# Substitutions in a minibinder against a PRC-barrel domain protein

The target was a PRC-barrel domain-containing protein from an Acidimicrobiia bacterium.

Target sequence: MTEEMNRWLDRRALDNRGTLLGVVVDIYADVVSRRPEWLAISTGFFGTRVAVVPVRAASLLGDDVVIAHDRETITSAPMVDVLVAVDPRQQQLLLDHYACPTTAKADLLSLKEVQK

Starting binder: QLALVVAIYLEVFEELRAIVESFPDPEARREQLRELEKAKEAILNFDVSDLPEELREAVENGDEAEIRRLLEEQGREAIAEFRERFRRAGLLR

Backbone model:
Amino acid sequence: MTEEMNRWLDRRALDNRGTLLGVVVDIYADVVSRRPEWLAISTGFFGTRVAVVPVRAASLLGDDVVIAHDRETITSAPMVDVLVAVDPRQQQLLLDHYACPTTAKADLLSLKEVQK
Amino acid sequence: QLALVVAIYLEVFEELRAIVESFPDPEARREQLRELEKAKEAILNFDVSDLPEELREAVENGDEAEIRRLLEEQGREAIAEFRERFRRAGLLR
């Protein structure tokens, strides 16, 4: 179990108003540095959808993760239906959605899948 | 009222569990059951303020018909989306 998985995985995730989003279910990280870039959160009335948020928008509040975006922004993010990797095209859609100035350059890997 | 909300949530989670239980891959089944149980626990430990706005208003107004309408509609959508998500991932036929 990596330090980053302990930090984020399986925690309740809240939006910027403290409203429950769901649970952090995965982390997407740079292949080389293993630096986390995105969190995957189960969302929706029943936790059946997956929303992806930037790690830089995430902070800890006790045992919970707080995301510096509102629920509507998070749940309207582009759907990324990947189990292993997030390619640069998918990343660019997410970066544009969250108005991040960075350009996607390389694949990101699921930390849960790498641990297997 | 909150008791009605909990009852419908539990019913929908049983449907979702049945979908995961049907996965042919035992490792995927175990992993997704664990995730489902964690989501269920997080959601059922809710405060009224955690409810989506329309549902919260229906609960505050004591409007049982609206509570039922919202949750049954959302439940059907959730079940369908859950099946489609795992079909795309190759975990379900």
């Amino acid at each position: 179990m990596t330090e980053e998985m302990n930090r984020w995985l399986d925690r309740r995730a809240l939006d910027n108003r403290g409203t429950l989003l769901g649970v952090v279910v995965d982390i997407y990280a740079d292949v080389v540095s293993r630096r986390p870039e995105w969190l995957a959160i189960s969302t929706g009335f029943f936790g059946t959808r997956v929303a992806v948020v930037p790690v830089r928008a995430a902070s800890l509040l006790g045992d919970d993760v707080v995301i510096a975006h509102d629920r509507e922004t998070i749940t309207s993010a582009p759907m990324v239906d990947v189990l292993v990797a997030v390619d640069p095209r998918q990343q660019q859609l997410l970066l544009d959605h969250y108005a991040c100035p960075t350009t996607a350059k390389a694949d990101l890997l699921s930390l849960k899948e790498v641990q297997k | 009222q909150l008791a009605l909300v909990v009852a419908i949530y539990l019913e929908v989670f049983e449907e979702l569990r049945a979908i995961v239980e049907s996965f042919p891959d035992p490792e995927a089944r175990r992993e997704q059951l664990r995730e489902l149980e964690k989501a269920k626990e997080a959601i059922l430990n809710f405060d009224v303020s955690d409810l989506p706005e329309e549902l919260r208003e229906a609960v505050e107004n004591g409007d049982e018909a609206e509570i039922r309408r919202l949750l049954e509609e959302q439940g059907r959508e959730a079940i369908a989306e859950f099946r489609e998500r795992f079909r795309r991932a190759g975990l379900l036929r």

All structures and binding effects described here were computed, not measured.

## Round 1: E81D

Binder E81, in helix 4, formed a salt bridge with target R49. Making E81D lowered predicted binding, and the starting design remained the reference. D81 kept the bridge, so the contacts gave no clear explanation, though the shorter side chain may have reached less comfortably.

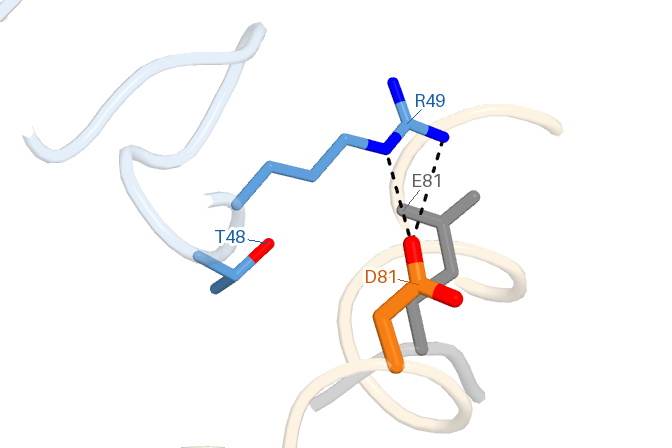
Binder E81D with target T48 and R49; in all close-ups the old side chain is gray, the new one orange and the target's residues blue. Throughout, dashed lines are the polar contacts of just the one model drawn; the description keeps to bonds found in a majority of the models.

## Round 2: P52W+Q74R

The binder's loop residue P52 and helix 4 residue Q74 both rested on target F45. With P52W+Q74R in place, the binder was predicted to bind worse. W52 still met F45, but R74 only grazed target F46, and binder Y9 and R85 lost hydrogen bonds to the target backbone. The bulkier pair may have disturbed the fit.

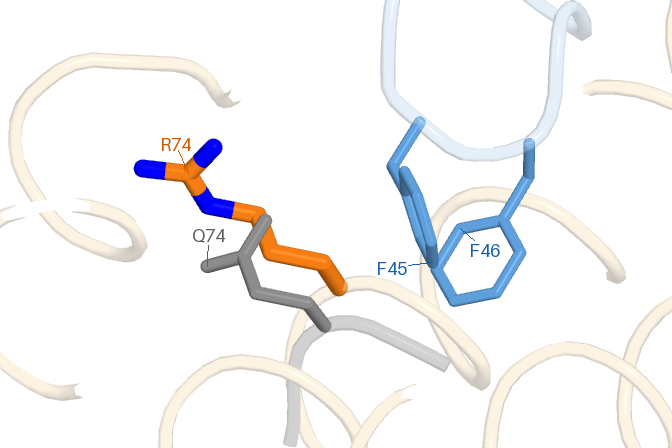
Q74R with target F45 and F46.

## Round 3: G75N

Binder G75, in helix 4, lightly touched target F46. After G75N, predicted binding was far weaker. No reliable pose emerged, suggesting that a polar side chain was poorly accommodated beside this aromatic ring.

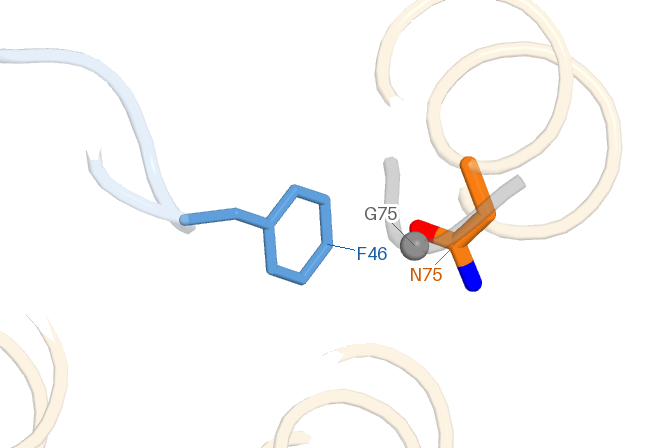
G75N with target F46.

## Round 4: D50E+E53D

Binder D50, in a loop, lay against target L20 and made a backbone hydrogen bond to target R71; E53, in helix 3, had no stable contact. Under D50E+E53D, predicted affinity rose, and this design became the reference. E50 formed a salt bridge with target R12 and a backbone-to-backbone hydrogen bond with L20, despite nearby negative charge from target D64. D53 brushed target R17. Glutamate's longer reach plausibly helped, but neither substitution was tested alone.

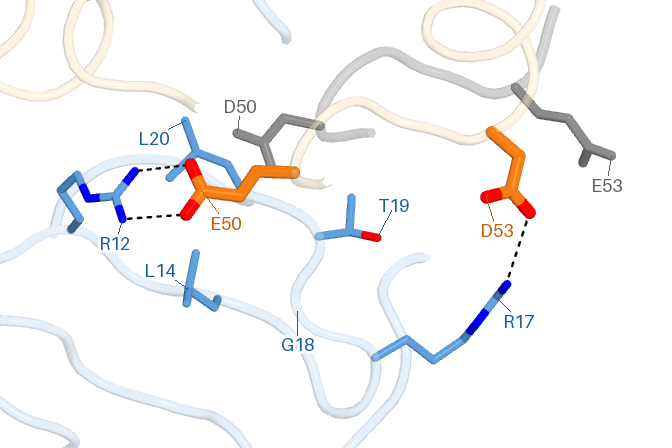
D50E+E53D with target R12, L14, R17, G18, T19 and L20.

## Round 5: A39G+P52F

Binder A39, in helix 2, grazed target V23, while P52 now sat against target T19 and R71. The binder with A39G+P52F fell far below the reference in predicted binding. The pose shifted, G39 held no contact, and F52 lay on target F45. Losing both a helix-favoring alanine and a rigid proline may have loosened the binder.

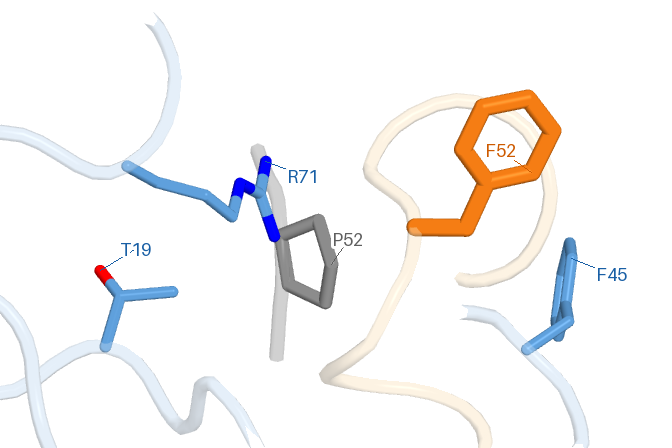
P52F with target T19, F45 and R71.

## Round 6: P52L

P52L alone replaced the proline contacting target T19 and R71. Modelled binding dropped sharply. L52 made no lasting contact, and binder E50 lost its bridge to target R12. Proline probably held the loop in a shape that positioned its neighbors.

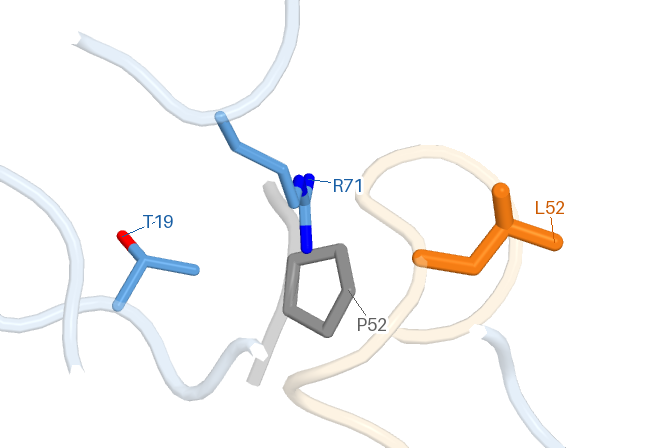
P52L with target T19 and R71.

## Round 7: P52D+Q74H

Binder P52 contacted target T19 and R71, and Q74 skimmed target F45 and F46. With P52D+Q74H, the binder was expected to bind less well. Both new residues lay against F45, and binder I43 moved from target L20 to F46. Loss of the proline may again have contributed.

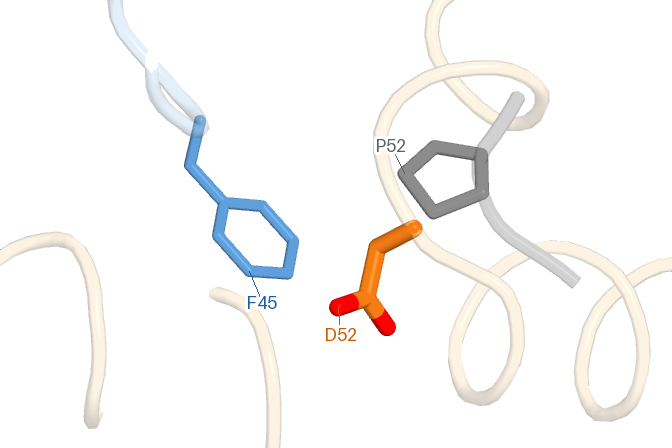
P52D with target F45, the old binder laid onto the new pose.

## Round 8: V12L+G75F

Binder V12, in helix 1, packed against target F46, which G75 touched lightly. After V12L+G75F, the model indicated looser binding. L12 kept its contact, F75 found no stable partner, and binder L16 left target T48. As with asparagine, position 75 may have lacked room for a side chain, although V12L could have shared the cost.

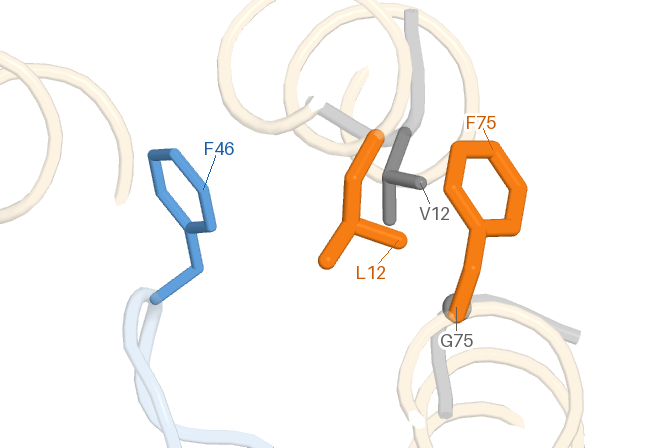
V12L+G75F with target F46.

## Round 9: V48P+Q74D

The binder's loop residue V48 had no steady partner, and Q74 skimmed target F45 and F46. Under V48P+Q74D, computed affinity declined. P48 gained no contact. In a shifted pose, D74 met target G44, F45 and F46, hydrogen-bonded to the F45 backbone and paired with target R49, while binder E35 lost its bridge to target K112. Placing a charge against aromatic rings, or stiffening the loop, may have outweighed the gains.

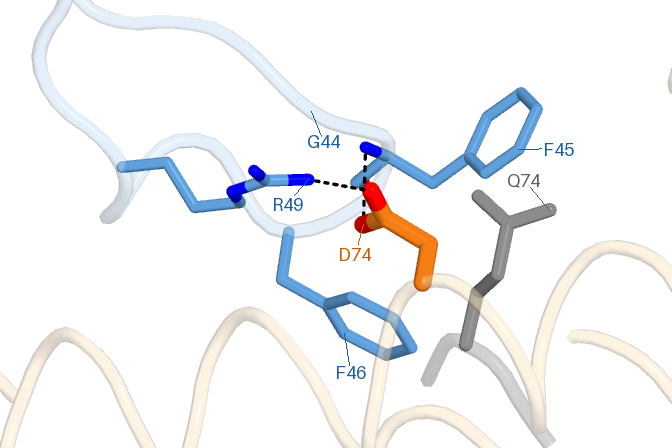
Q74D with target G44, F45, F46 and R49.

## Round 10: E35Y+L51F

Binder E35, in helix 2, bridged to target K112 but lay near the like-charged target D10; loop residue L51 grazed target T19 and F45. The E35Y+L51F binder underperformed the reference in the prediction. Y35 packed against target V25 and K112 and hydrogen-bonded to the latter. F51 held no contact, and binder P52 left T19. The lost charge pair or an altered loop could have been responsible.

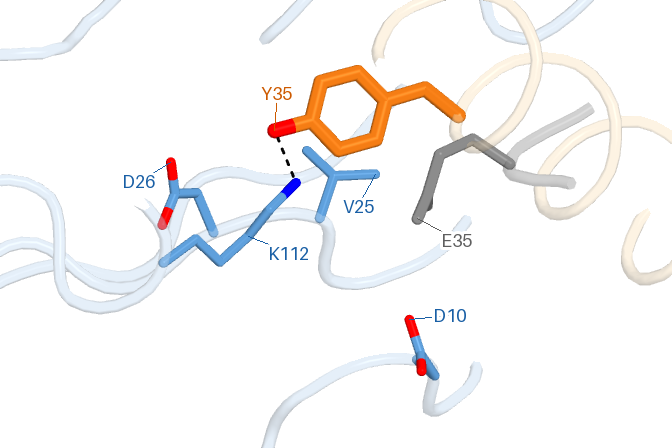
E35Y with target D10, V25, D26 and K112.

## Round 11: R34H

Binder R34, in helix 2, had no persistent target contact. Making R34H raised predicted binding, and this design became the reference. H34 packed against target D10 and hydrogen-bonded to it, while binder K38 gave up its salt bridge there. Binder E35 settled on target V25, and Y9 regained its hydrogen bond to the target F45 backbone. The compact histidine apparently engaged D10 better than the flexible arginine.

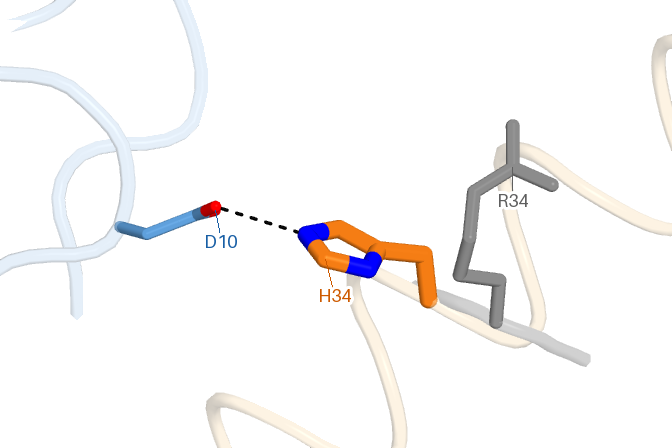
R34H with target D10.

## Round 12: A39F+Q74E

Binder A39 lightly touched target V23 and S42, and Q74 rested on target F45. With A39F+Q74E, predicted binding was much weaker. F39 reached target F46, E74 lay against F45 and F46, and binder H34 lost target D10. A carboxylate against aromatic rings may have been costly, but the substitutions were not separated.

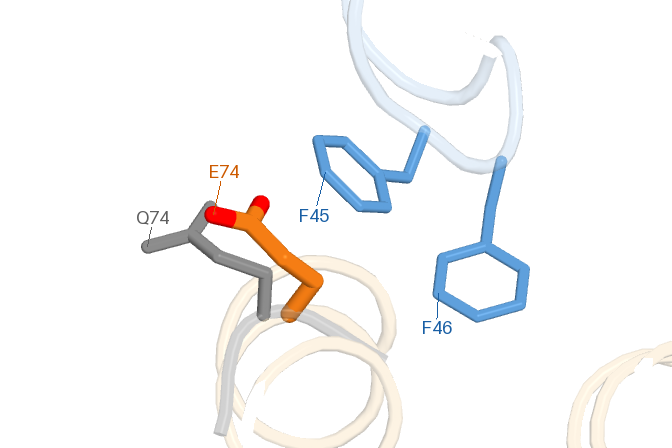
Q74E with target F45 and F46.

## Round 13: V12I+F13L

Binder V12 and F13, in helix 1, both packed against target F46. After V12I+F13L, the binder was predicted to bind more loosely. I12 stayed in contact, but L13 barely reached the ring and binder I43 lost it. Thinner packing around F46 was a plausible cause.

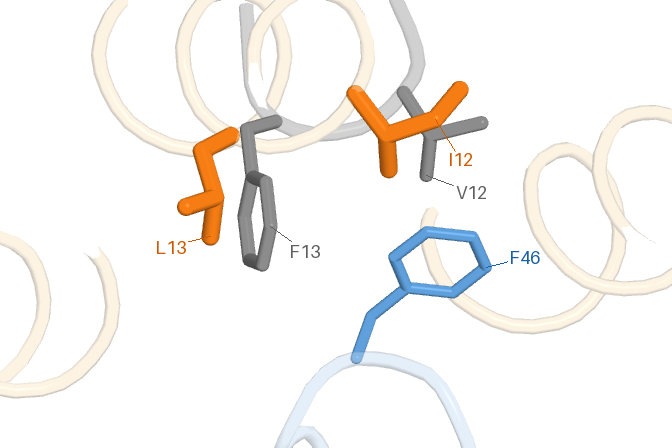
V12I+F13L with target F46.

## Round 14: L16I+A39K

Binder L16, in helix 1, sat on target T48, and A39 grazed target V23 and S42. Under L16I+A39K, modelled affinity fell steeply. I16 only brushed T48, K39 lay against target G47, and binder H34 no longer packed on target D10. Lysine had no evident acidic partner, and the branched isoleucine may have fitted poorly.

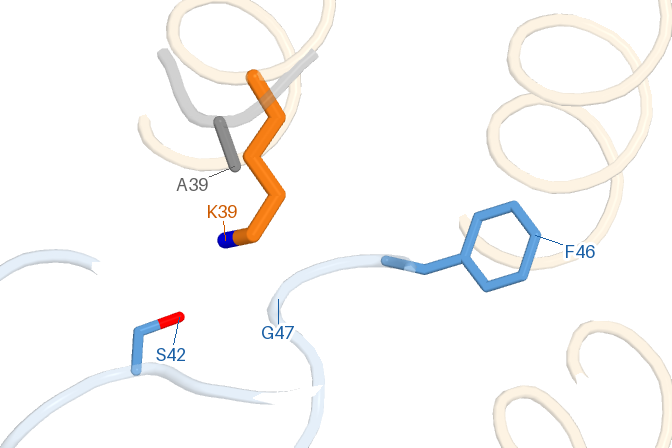
A39K with target S42, F46 and G47, the old binder laid onto the new pose.

## Round 15: R88K

Binder R88, late in helix 4, made marginal contact with target D81. The R88K binder roughly matched the reference in predicted binding and was not kept. K88 had no stable partner, suggesting that this peripheral contact contributed little.

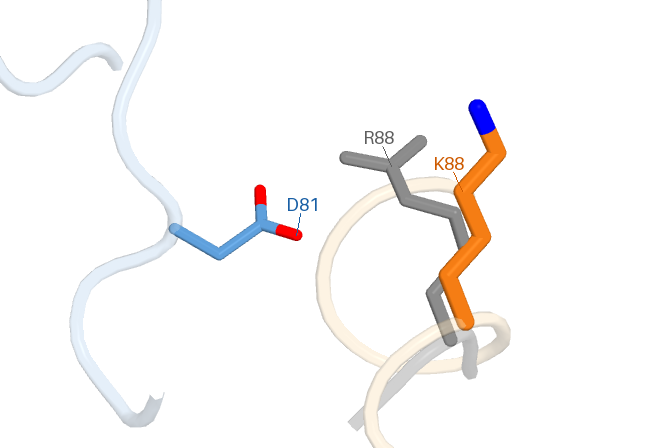
R88K with target D81.

## Round 16: V12A

Binder V12 packed against target F46. Making V12A left predicted binding about the same, and the reference stood. A12 still touched F46; binder F13 and I43 lost that ring, while V5 and I43 gained target F45. This repacking may have offset the smaller side chain.

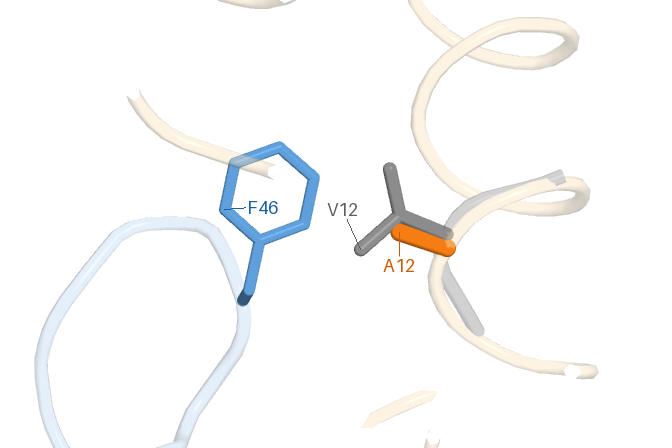
V12A with target F46.

## Round 17: A39F+F46I

Binder A39 grazed target V23 and S42, and the binder's own F46, in a loop, had no steady target contact. With A39F+F46I, the binder was predicted to bind better and became the reference. F39 packed against target G22, S42, F45, F46 and G47, and I46 reached target L20. Because A39F had fared badly alongside Q74E, its value probably depended on context: retaining Q74, shrinking binder residue 46, or both.

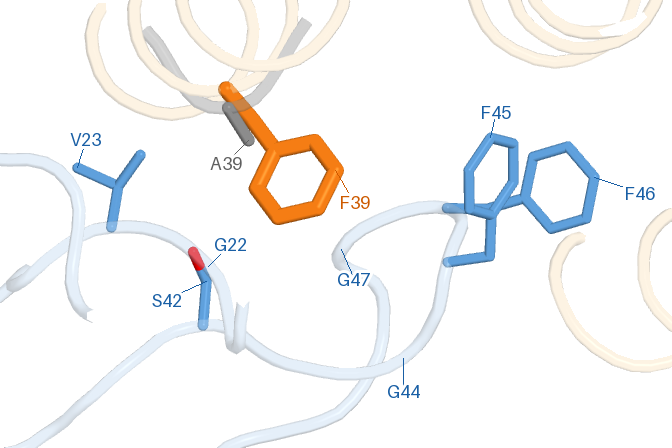
A39F with target G22, V23, S42, G44, F45, F46 and G47.

## Final design and target preferences

The best design carried R34H+A39F+F46I+D50E+E53D. Its interface was confidently modelled, and its predicted binding far exceeded that of the start.

Final binder: QLALVVAIYLEVFEELRAIVESFPDPEARREQLHELEKFKEAILNIDVSELPDELREAVENGDEAEIRRLLEEQGREAIAEFRERFRRAGLLR

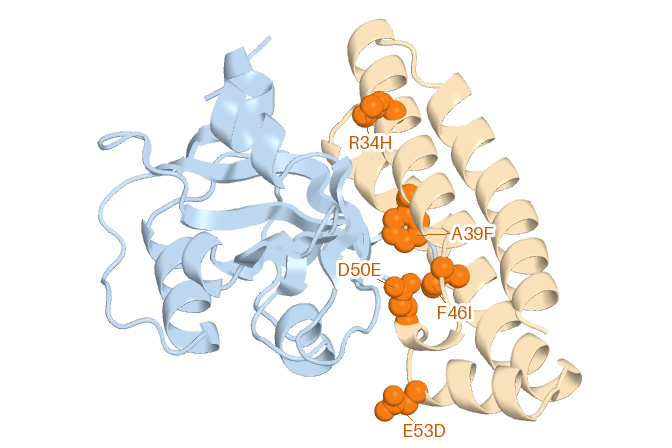
The final complex, with the target pale blue, the binder pale orange and side chains that differ from the start as orange spheres.

The predictions favored a largely hydrophobic cradle for target F45, F46 and T48, built from binder V5, Y9, V12, L16, F39, I43, L55, L71, A78 and F82. F39 was favored in combination with I46, which covered target L20.

Around this core, they favored polar partners with suitable reach: binder H34 for target D10, E50 and D53 for target R12 and R17, and E81 for target R49. Binder E27, E31 and E35 supplied negative charge for target K112 and K116.

They also favored keeping binder P52 and G75, where even single substitutions were very costly. Every design that changed Q74, or placed glycine or lysine at 39, scored as a weaker predicted binder, although each carried a second substitution. Alanine at 12 and lysine at 88 were tolerated without predicted gain.